Client: The target is a Bacillus group-specific protein: MKLYFKDIHLGDISNANGDGFWMYGDINFTNNISDFKEFLNKMVDENNPSLDDVNPILLDENNWFVSKNDQLEGIGIPAVYFDSNEIEWRWR

My starting nanobody, numbered sequentially, is: QVQLQESGGGLVQAGGSLRLSCAASGNTSSIRHMGWYRQAPGKERELVAGIINRALTAYADSVKGRFTISRDNAKNTVYLQMNSLKPEDTAVYYCAVRISSRSGGGDPYNYWGQGTQVTVSS

Structure prediction before any mutation:
């Protein structure tokens, strides 16, 4: 599986499994991730940093996808953990 | 390590609203997932709503548009706003959290509250 924002490939997902509402896996990032890292860190930051300065296209869940067998499937905004190279998401 | 206390249950007429609260205490700094389950008499426990971190939410189809989960990280508290309640929503509601990294495909929730009764009369 592969993580996308619009048509931008952000990473390769391995060891994917589902549990309750949530999918989870390990992720290996592409170089494209650098432009998304600050935003994705904010989304999982327990201190709830302000999102007022975030580009609103990042907050539109319709722009987030996981490809499966070369088909893009819509997801909610993913939870990405850079310290452990983990990703969690739900299907739309 | 983590204790959960639900509150806000009670008796309400159909079409009414209730707000459930779940306060987490103990070692709460690693909580990733918070959620609500419910169990009606003679039925299996079902996952109702879940939240990851600040706004990554999901709902069972049976409650979409009527229930809203939210989280106050400063208080380590998760809420379930239940609107347009129906008799079939009658159940014991359990708060649950997951505080660790992915455990390799096991139970997504590690800790459970004692439950709070919600009764919706017709």
């Amino acid at each position: 599986m592969k993580l996308y924002f619009k048509d931008i490939h952000l990473g390769d997902i391995s060891n994917a499994n589902g549990d309750g509402f949530w999918m989870y896996g390990d992720i290996n990032f592409t170089n494209n991730i650098s432009d998304f890292k600050e935003f994705l860190n904010k989304m999982v930051d327990e201190n709830n940093p302000s999102l007022d300065d975030v580009n609103p296209i990042l907050l539109d869940e319709n722009n987030w996808f996981v490809s499966k067998n070369d088909q893009l499937e819509g997801i909610g905004i993913p939870a990405v953990y850079f310290d452990s190279n983990e990703i969690e998401w739900r299907w739309r | 390590q983590v204790q959960l206390q639900e509150s806000g249950g009670g008796l309400v007429q159909a079409g009414g609203s209730l707000r459930l609260s779940c306060a987490a205490s103990g070692n709460t700094s690693s909580i990733r997932h918070m959620g609500w389950y419910r169990q009606a008499p003679g039925k299996e426990r079902e996952l109702v709503a879940g939240i990851i971190n600040r706004a990554l939410t999901a709902y069972a189809d049976s409650v979409k548009g009527r229930f809203t989960i939210s989280r106050d990280n400063a208080k380590n508290t998760v809420y379930l706003q239940m609107n347009s309640l129906k008799p079939e929503d009658t159940a014991v509601y359990y708060c649950a959290v997951r505080i660790s990294s992915r455990s390799g495909g096991g139970d997504p929730y590690n800790y459970w509250g004692q439950g709070t009764q919600v009764t919706v009369s017709s």

Consultant: Every structure and effect I describe is computed from a predicted complex, and none is measured.

Client: Is R54P likely to gain or lose affinity?

Consultant: Likely neither, so the start remains our reference. In CDR2, R54 hydrogen-bonds to the backbone of target K42 and P49 and rests against N48, P49 and L51. Proline keeps only the N48 contact. New hydrogen bonds elsewhere, including binder N53 to the target's M43 backbone, may compensate.

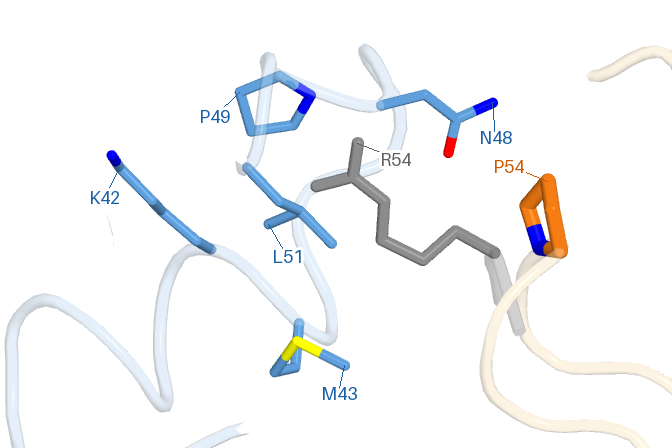
R54P near target K42, M43, N48, P49 and L51, with the old side chain gray, the new one orange and target residues blue. Dashes in these pictures mark polar contacts in a single prediction; the discussion ignores those that don't recur across predictions.

Client: Does A58G + P108G improve predicted affinity?

Consultant: Yes, and it becomes the reference. A58 in CDR2 lies against target F21 and W22, which glycine only grazes. In CDR3, position 108 gives up its contact with target D19, while framework Y37 gains a hydrogen bond to that residue. Smaller residues may let the binder settle differently, but neither swap can be credited alone.

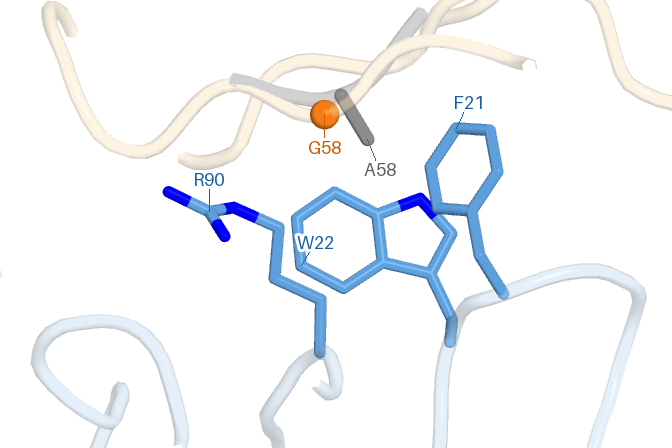
A58G beside target F21, W22 and R90.

Client: Would ordering G50N + L56M + R102P give me a better binder?

Consultant: No, it is predicted to be much worse. The new asparagine in CDR2 hydrogen-bonds to target W22, but methionine at 56 trades leucine's contacts with target M43, I77 and A79 for W22 alone. Position 102 in CDR3 hardly reaches the target either way. Lost hydrophobic packing or crowding around W22 could be responsible.

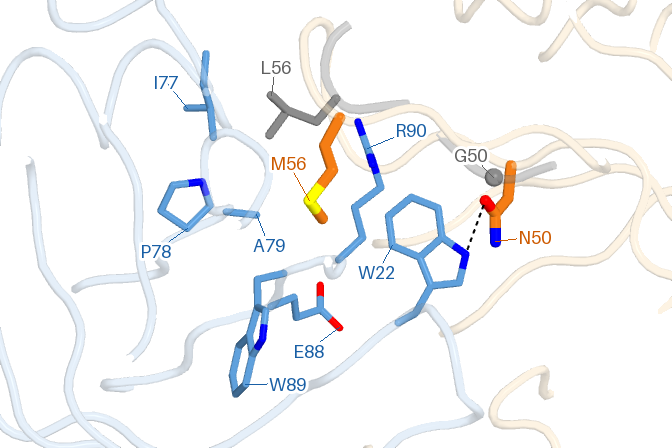
L56M and G50N among target W22, I77, A79 and R90.

Client: Does R32W + I52M + G58A gain or lose against the reference?

Consultant: It loses heavily in the prediction, with no reliable binding arrangement to inspect. In the reference, R32 in CDR1 lies on target Y81, hydrogen-bonds to S84 and forms a salt bridge with E86, while I52 in CDR2 sits against target W22 and A79. Tryptophan cannot supply that charge, though the other swaps may contribute.

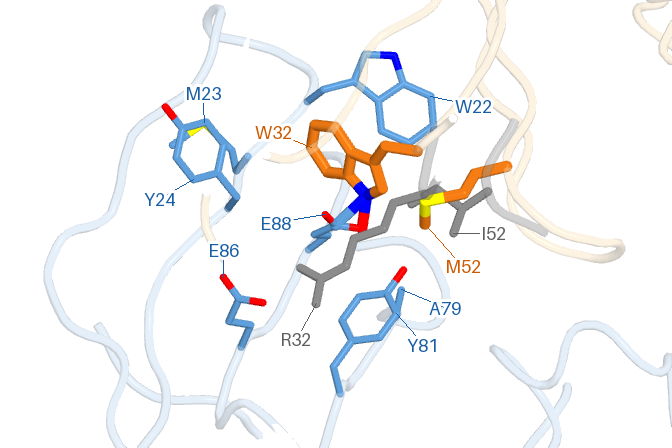
R32W and I52M near target W22, A79, Y81, E86 and E88.

Client: What happens to binding with G58R?

Consultant: It probably deteriorates sharply, and again the binder's placement is uncertain. G58 sits just short of target F21, W22 and R90. I infer that a long, positive side chain fits badly beside two aromatic rings and another arginine.

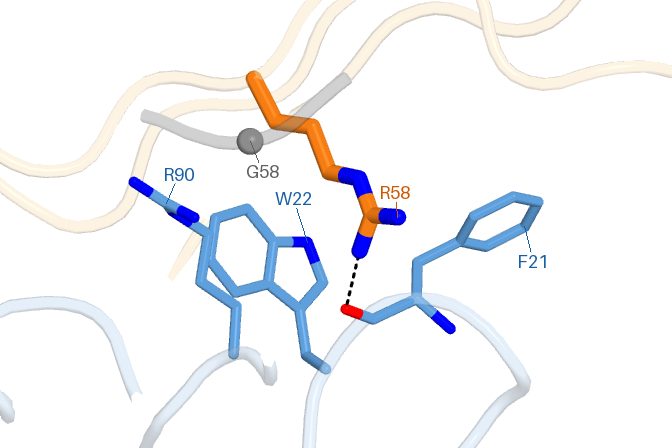
G58R with target F21, W22 and R90.

Client: Is N53T likely to make the binder stickier?

Consultant: Yes, likely stickier, so it is carried forward. N53 in CDR2 hydrogen-bonds to the backbone of target M43 and D45 and touches V44. Threonine instead nestles against M43, where its methyl group may suit the nonpolar surface. Binder A55 also reaches target I77, and R32 adds a salt bridge to target E88.

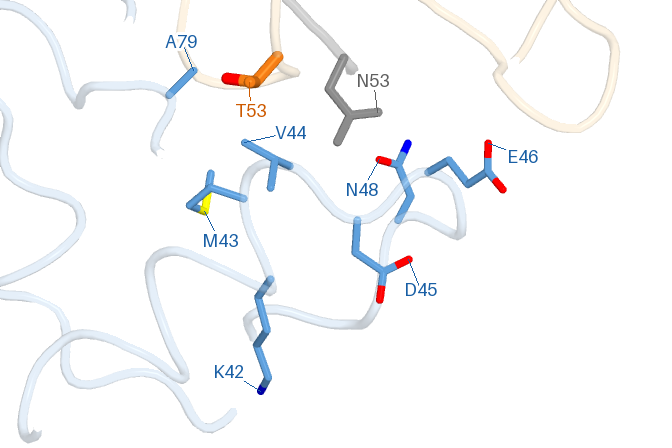
N53T near target M43, V44, D45 and N48.

Client: Should I expect I52V to gain or lose affinity?

Consultant: Expect a loss, so I52 stays. Isoleucine spans target W22 and E88, whereas valine, one carbon smaller, reaches only W22. Binder R32 also loses its bridge to E88. The position seems to need enough bulk to fill that space.

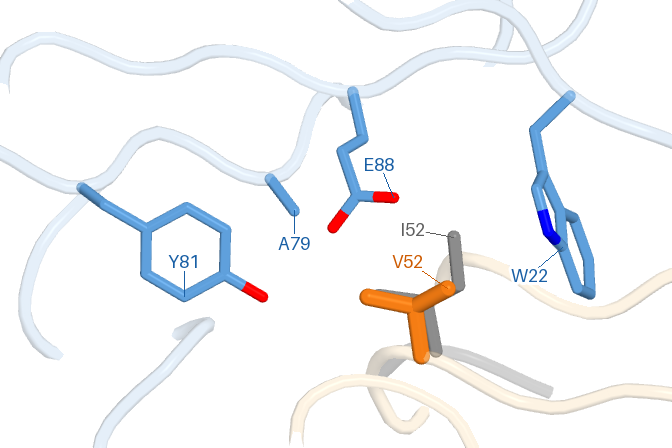
I52V with target W22, A79, Y81 and E88.

Client: Does R32F + I52L improve modelled affinity?

Consultant: No, it drops steeply. R32 was lying on target Y81 and pairing with E86 and E88, and phenylalanine finds no lasting contact. Leucine at 52 keeps target W22 but loses E88, as does binder H33. I suspect the missing positive charge, though this step cannot separate the swaps.

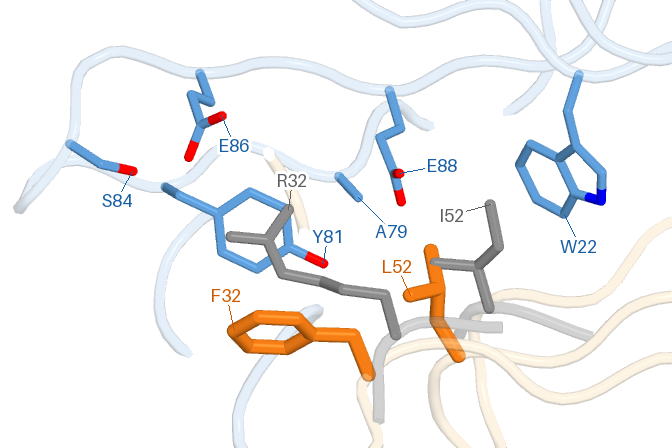
I52L and R32F near target W22, Y81, E86 and E88.

Client: Would I52L + L56I + G104P be a better order?

Consultant: No, it is predicted to be equivalent, and the reference stands. Here leucine at 52 keeps both target W22 and E88. Isoleucine at 56 keeps target W22 and A79, exchanging W89 and R90 for M43. Position 104 in CDR3 loses a faint touch on target Y24. Since I52L is tolerated here, R32F looks the likelier cause of the previous drop.

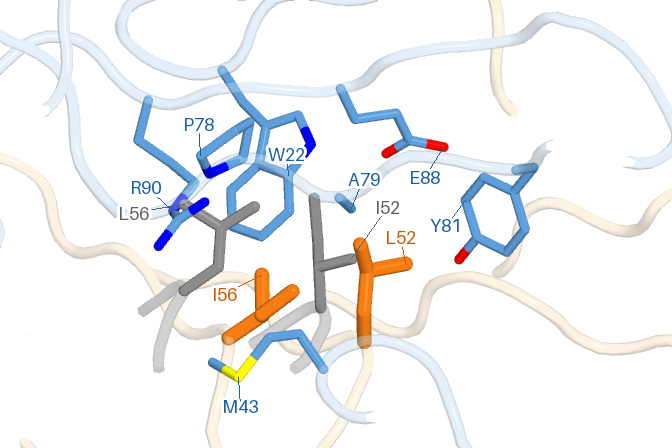
L56I and I52L among target W22, M43, A79, E88 and R90.

Client: Does G104E gain or lose relative to the reference?

Consultant: Neither, by the prediction, so we leave it out. Glycine only brushes target Y24, and glutamate makes no stable contact, so its charge probably faces solvent. Binder R32 loses its bridge to target E88 at no apparent cost, suggesting that this particular pairing is dispensable.

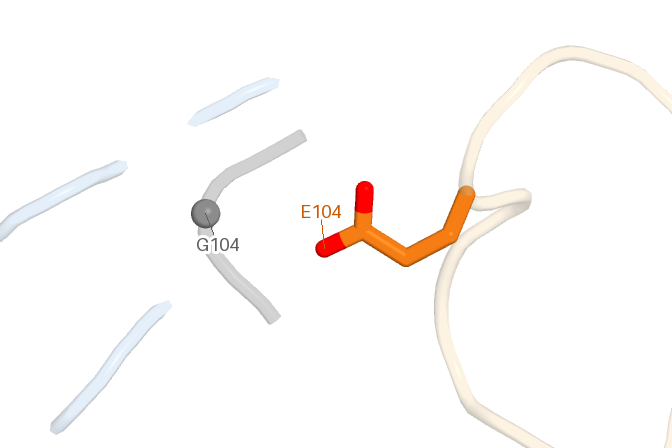
G104E, with the old binder laid onto the new pose and no target residue close enough to draw.

Client: What happens to binding with R32Y + G50T + T57P?

Consultant: It probably deteriorates badly, and no trustworthy pose emerges. Tyrosine removes the charge that pairs with target E86 and E88, and threonine at 50 adds bulk near target F21 and W22. T57 in CDR2 makes a backbone hydrogen bond to target R90, which proline, lacking an amide hydrogen, could disrupt. Any of these might matter.

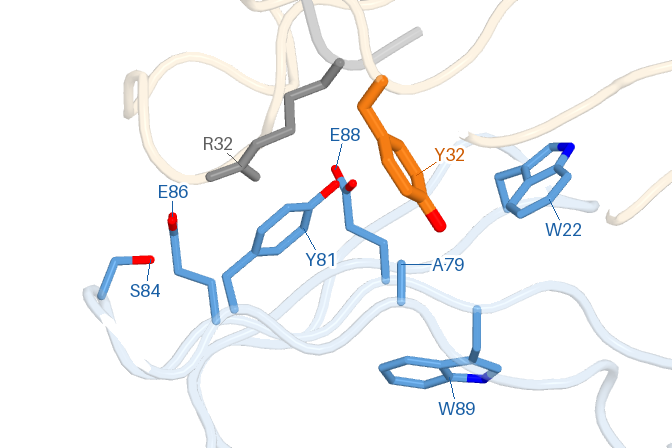
R32Y near target Y81, S84, E86 and E88.

Client: Is R54E + L56I + S101K likely to be stickier?

Consultant: Yes, likely stickier, and this is the new reference. In CDR3, S101 scarcely meets target E86, whereas lysine lies against it and forms a salt bridge with D26. Glutamate at 54 keeps target N48 but drops P49 and L51, and isoleucine at 56 again exchanges target W89 and R90 for M43.

The pose shifts too, bringing binder R32 to target D83 and S84 and away from E88. A lysine among acidic residues is an appealing explanation, but the swaps share the credit.

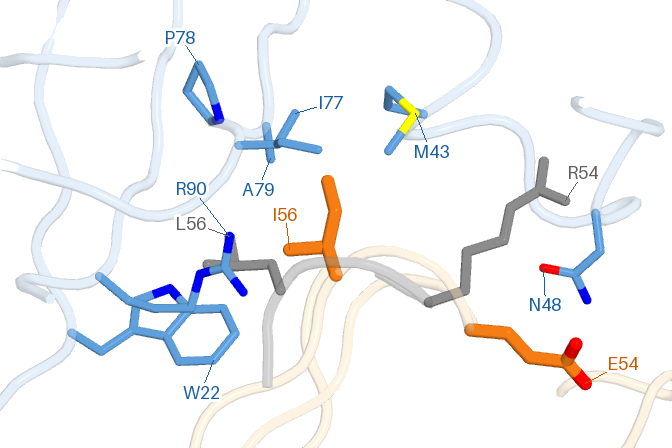
L56I and R54E near target W22, M43, N48, A79 and R90.

Client: Is R32K + G50T likely to gain or lose affinity?

Consultant: Likely to lose. Lysine keeps target Y81 and E86 but misses D83 and S84, which arginine's broader, forked tip can reach. Threonine at 50 presses against target F21 and W22, while binder H33 and I56 lose W22. Either the reduced polar network or that displacement could explain it.

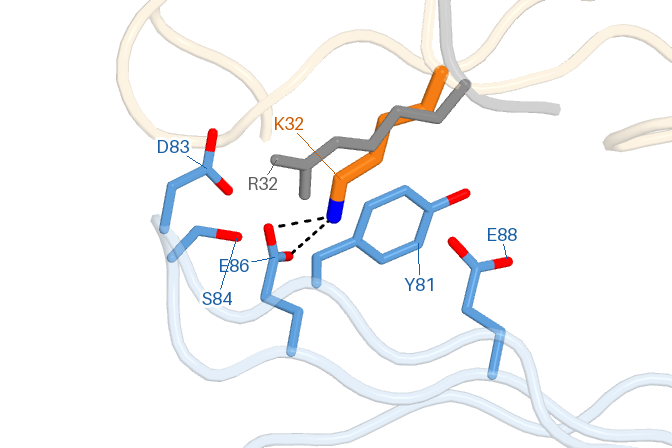
R32K with target Y81, D83, S84, E86 and E88.

Client: Does R32Y + G58R + G108P improve predicted affinity?

Consultant: No, it falls a long way. Tyrosine touches target Y81 and hydrogen-bonds to E86, but both of R32's salt bridges are gone. Arginine at 58 contacts target F21 and W22 while placing its positive charge close to target R90, which fits its poor showing alone. Proline at 108 trades glycine's backbone hydrogen bond to target Y24 for contact with D19.

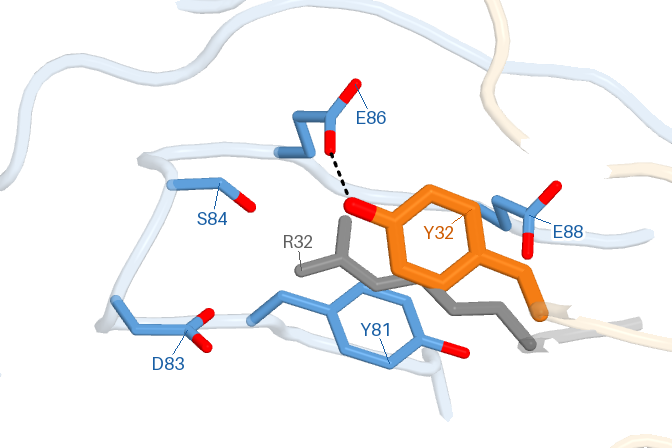
R32Y beside target Y81, D83, S84, E86 and E88.

Client: Would ordering S29G + E54S give me a better binder?

Consultant: No, the prediction is an equivalent one, so we keep the reference. Position 29 in CDR1 has no persistent target contact with either residue. Serine at 54 hydrogen-bonds to target N48, where glutamate was resting. Together with R54P, this suggests that 54 accepts quite different side chains.

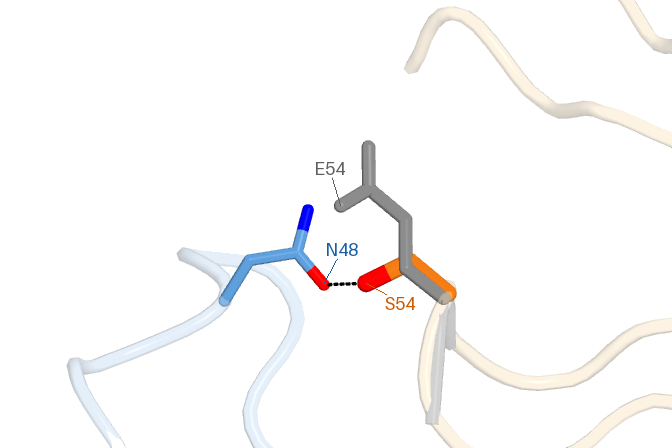
E54S next to target N48.

Client: Does R32E + E54G gain or lose against the reference?

Consultant: It is predicted to lose affinity. Glutamate at 32 still lies on target Y81, but gives up D83 and S84 and puts a negative charge near E86 and E88. Glycine at 54 retains target N48 through a backbone hydrogen bond. Given the tolerance at 54, the charge reversal is the likelier cause.

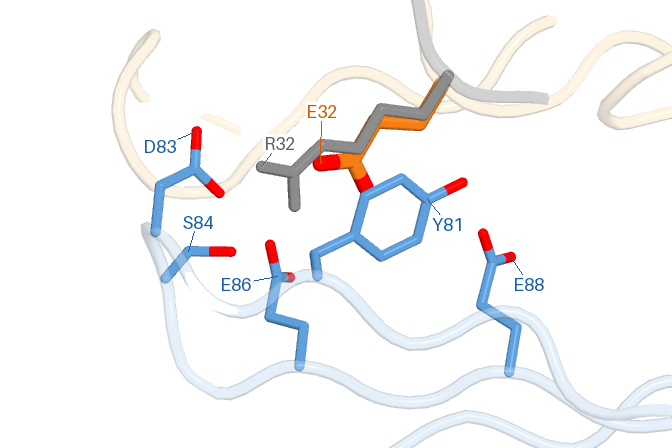
R32E among target Y81, D83, S84, E86 and E88.

Client: What happens to binding with H33T + Y109F?

Consultant: It probably improves, and both swaps join the reference. H33 in CDR1 lies against target W22 and hydrogen-bonds to W22 and E88. The smaller threonine keeps the W22 packing and the E88 bond. At 109 in CDR3, phenylalanine loses tyrosine's marginal contact with target D19. These contacts don't explain the gain or show which swap provides it.

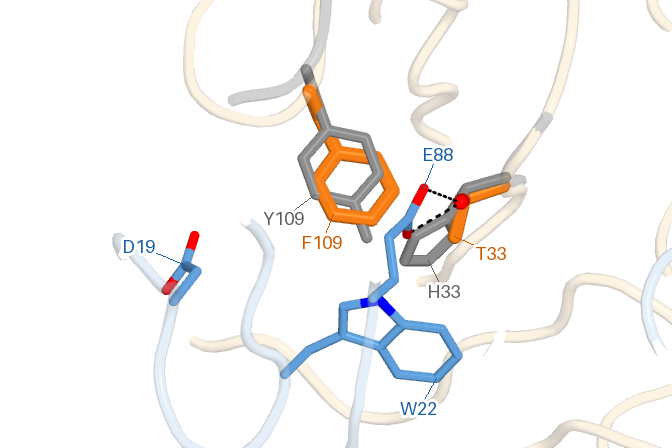
H33T and Y109F with target D19, W22 and E88.

Client: Is T33P likely to make the binder stickier?

Consultant: No, likely less sticky, so T33 stays. Proline touches target W22 and E88 but cannot donate the hydrogen bond to E88 that both threonine and histidine provide. Binder E54 also loses its backbone bond to target N48. Position 33 appears to benefit from a donor, although proline's rigidity may also hurt.

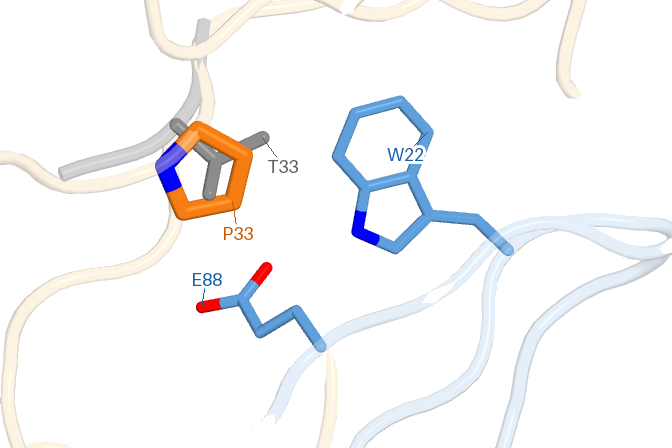
T33P beside target W22 and E88.

Client: Which design is best overall?

Consultant: The one carrying H33T + N53T + R54E + L56I + A58G + S101K + P108G + Y109F. It is predicted to bind far better than the start, with a confidently modelled interface.

Its sequence is: QVQLQESGGGLVQAGGSLRLSCAASGNTSSIRTMGWYRQAPGKERELVAGIITEAITGYADSVKGRFTISRDNAKNTVYLQMNSLKPEDTAVYYCAVRISKRSGGGDGFNYWGQGTQVTVSS

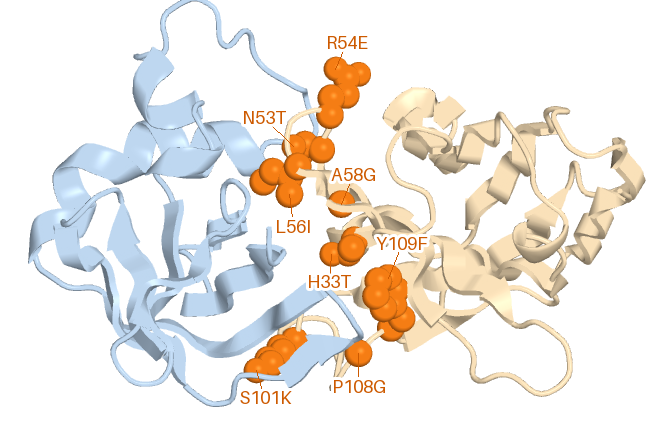
The whole final complex, with the target pale blue, the binder pale orange and side chains that differ from the start as orange spheres.

Client: What does this target want from a binder?

Consultant: The predictions favor positive side chains facing its acidic strands and loop. In the final design, binder R32 pairs with target E86, R98 with E88, K101 with D26 and R102 with D83. Every variant replacing R32 fares worse, though each also carries other swaps.

Around target W22, they favor a close fit: isoleucine or leucine at binder 52, and a compact hydrogen-bond donor such as threonine at 33, reaching target E88. Binder T53 and I56 cover the nonpolar patch at target M43, V44 and A79. Binder Y37 hydrogen-bonds to target D19, while the backbones of T57 and G108 bond to target R90 and Y24.

The predictions argue against arginine at binder 58, where glycine serves well, valine at 52 and proline at 33. Less directly, they discourage aromatic or acidic residues at 32 and added bulk at 50. Binder positions 29, 54 and 104 appear to leave the most freedom.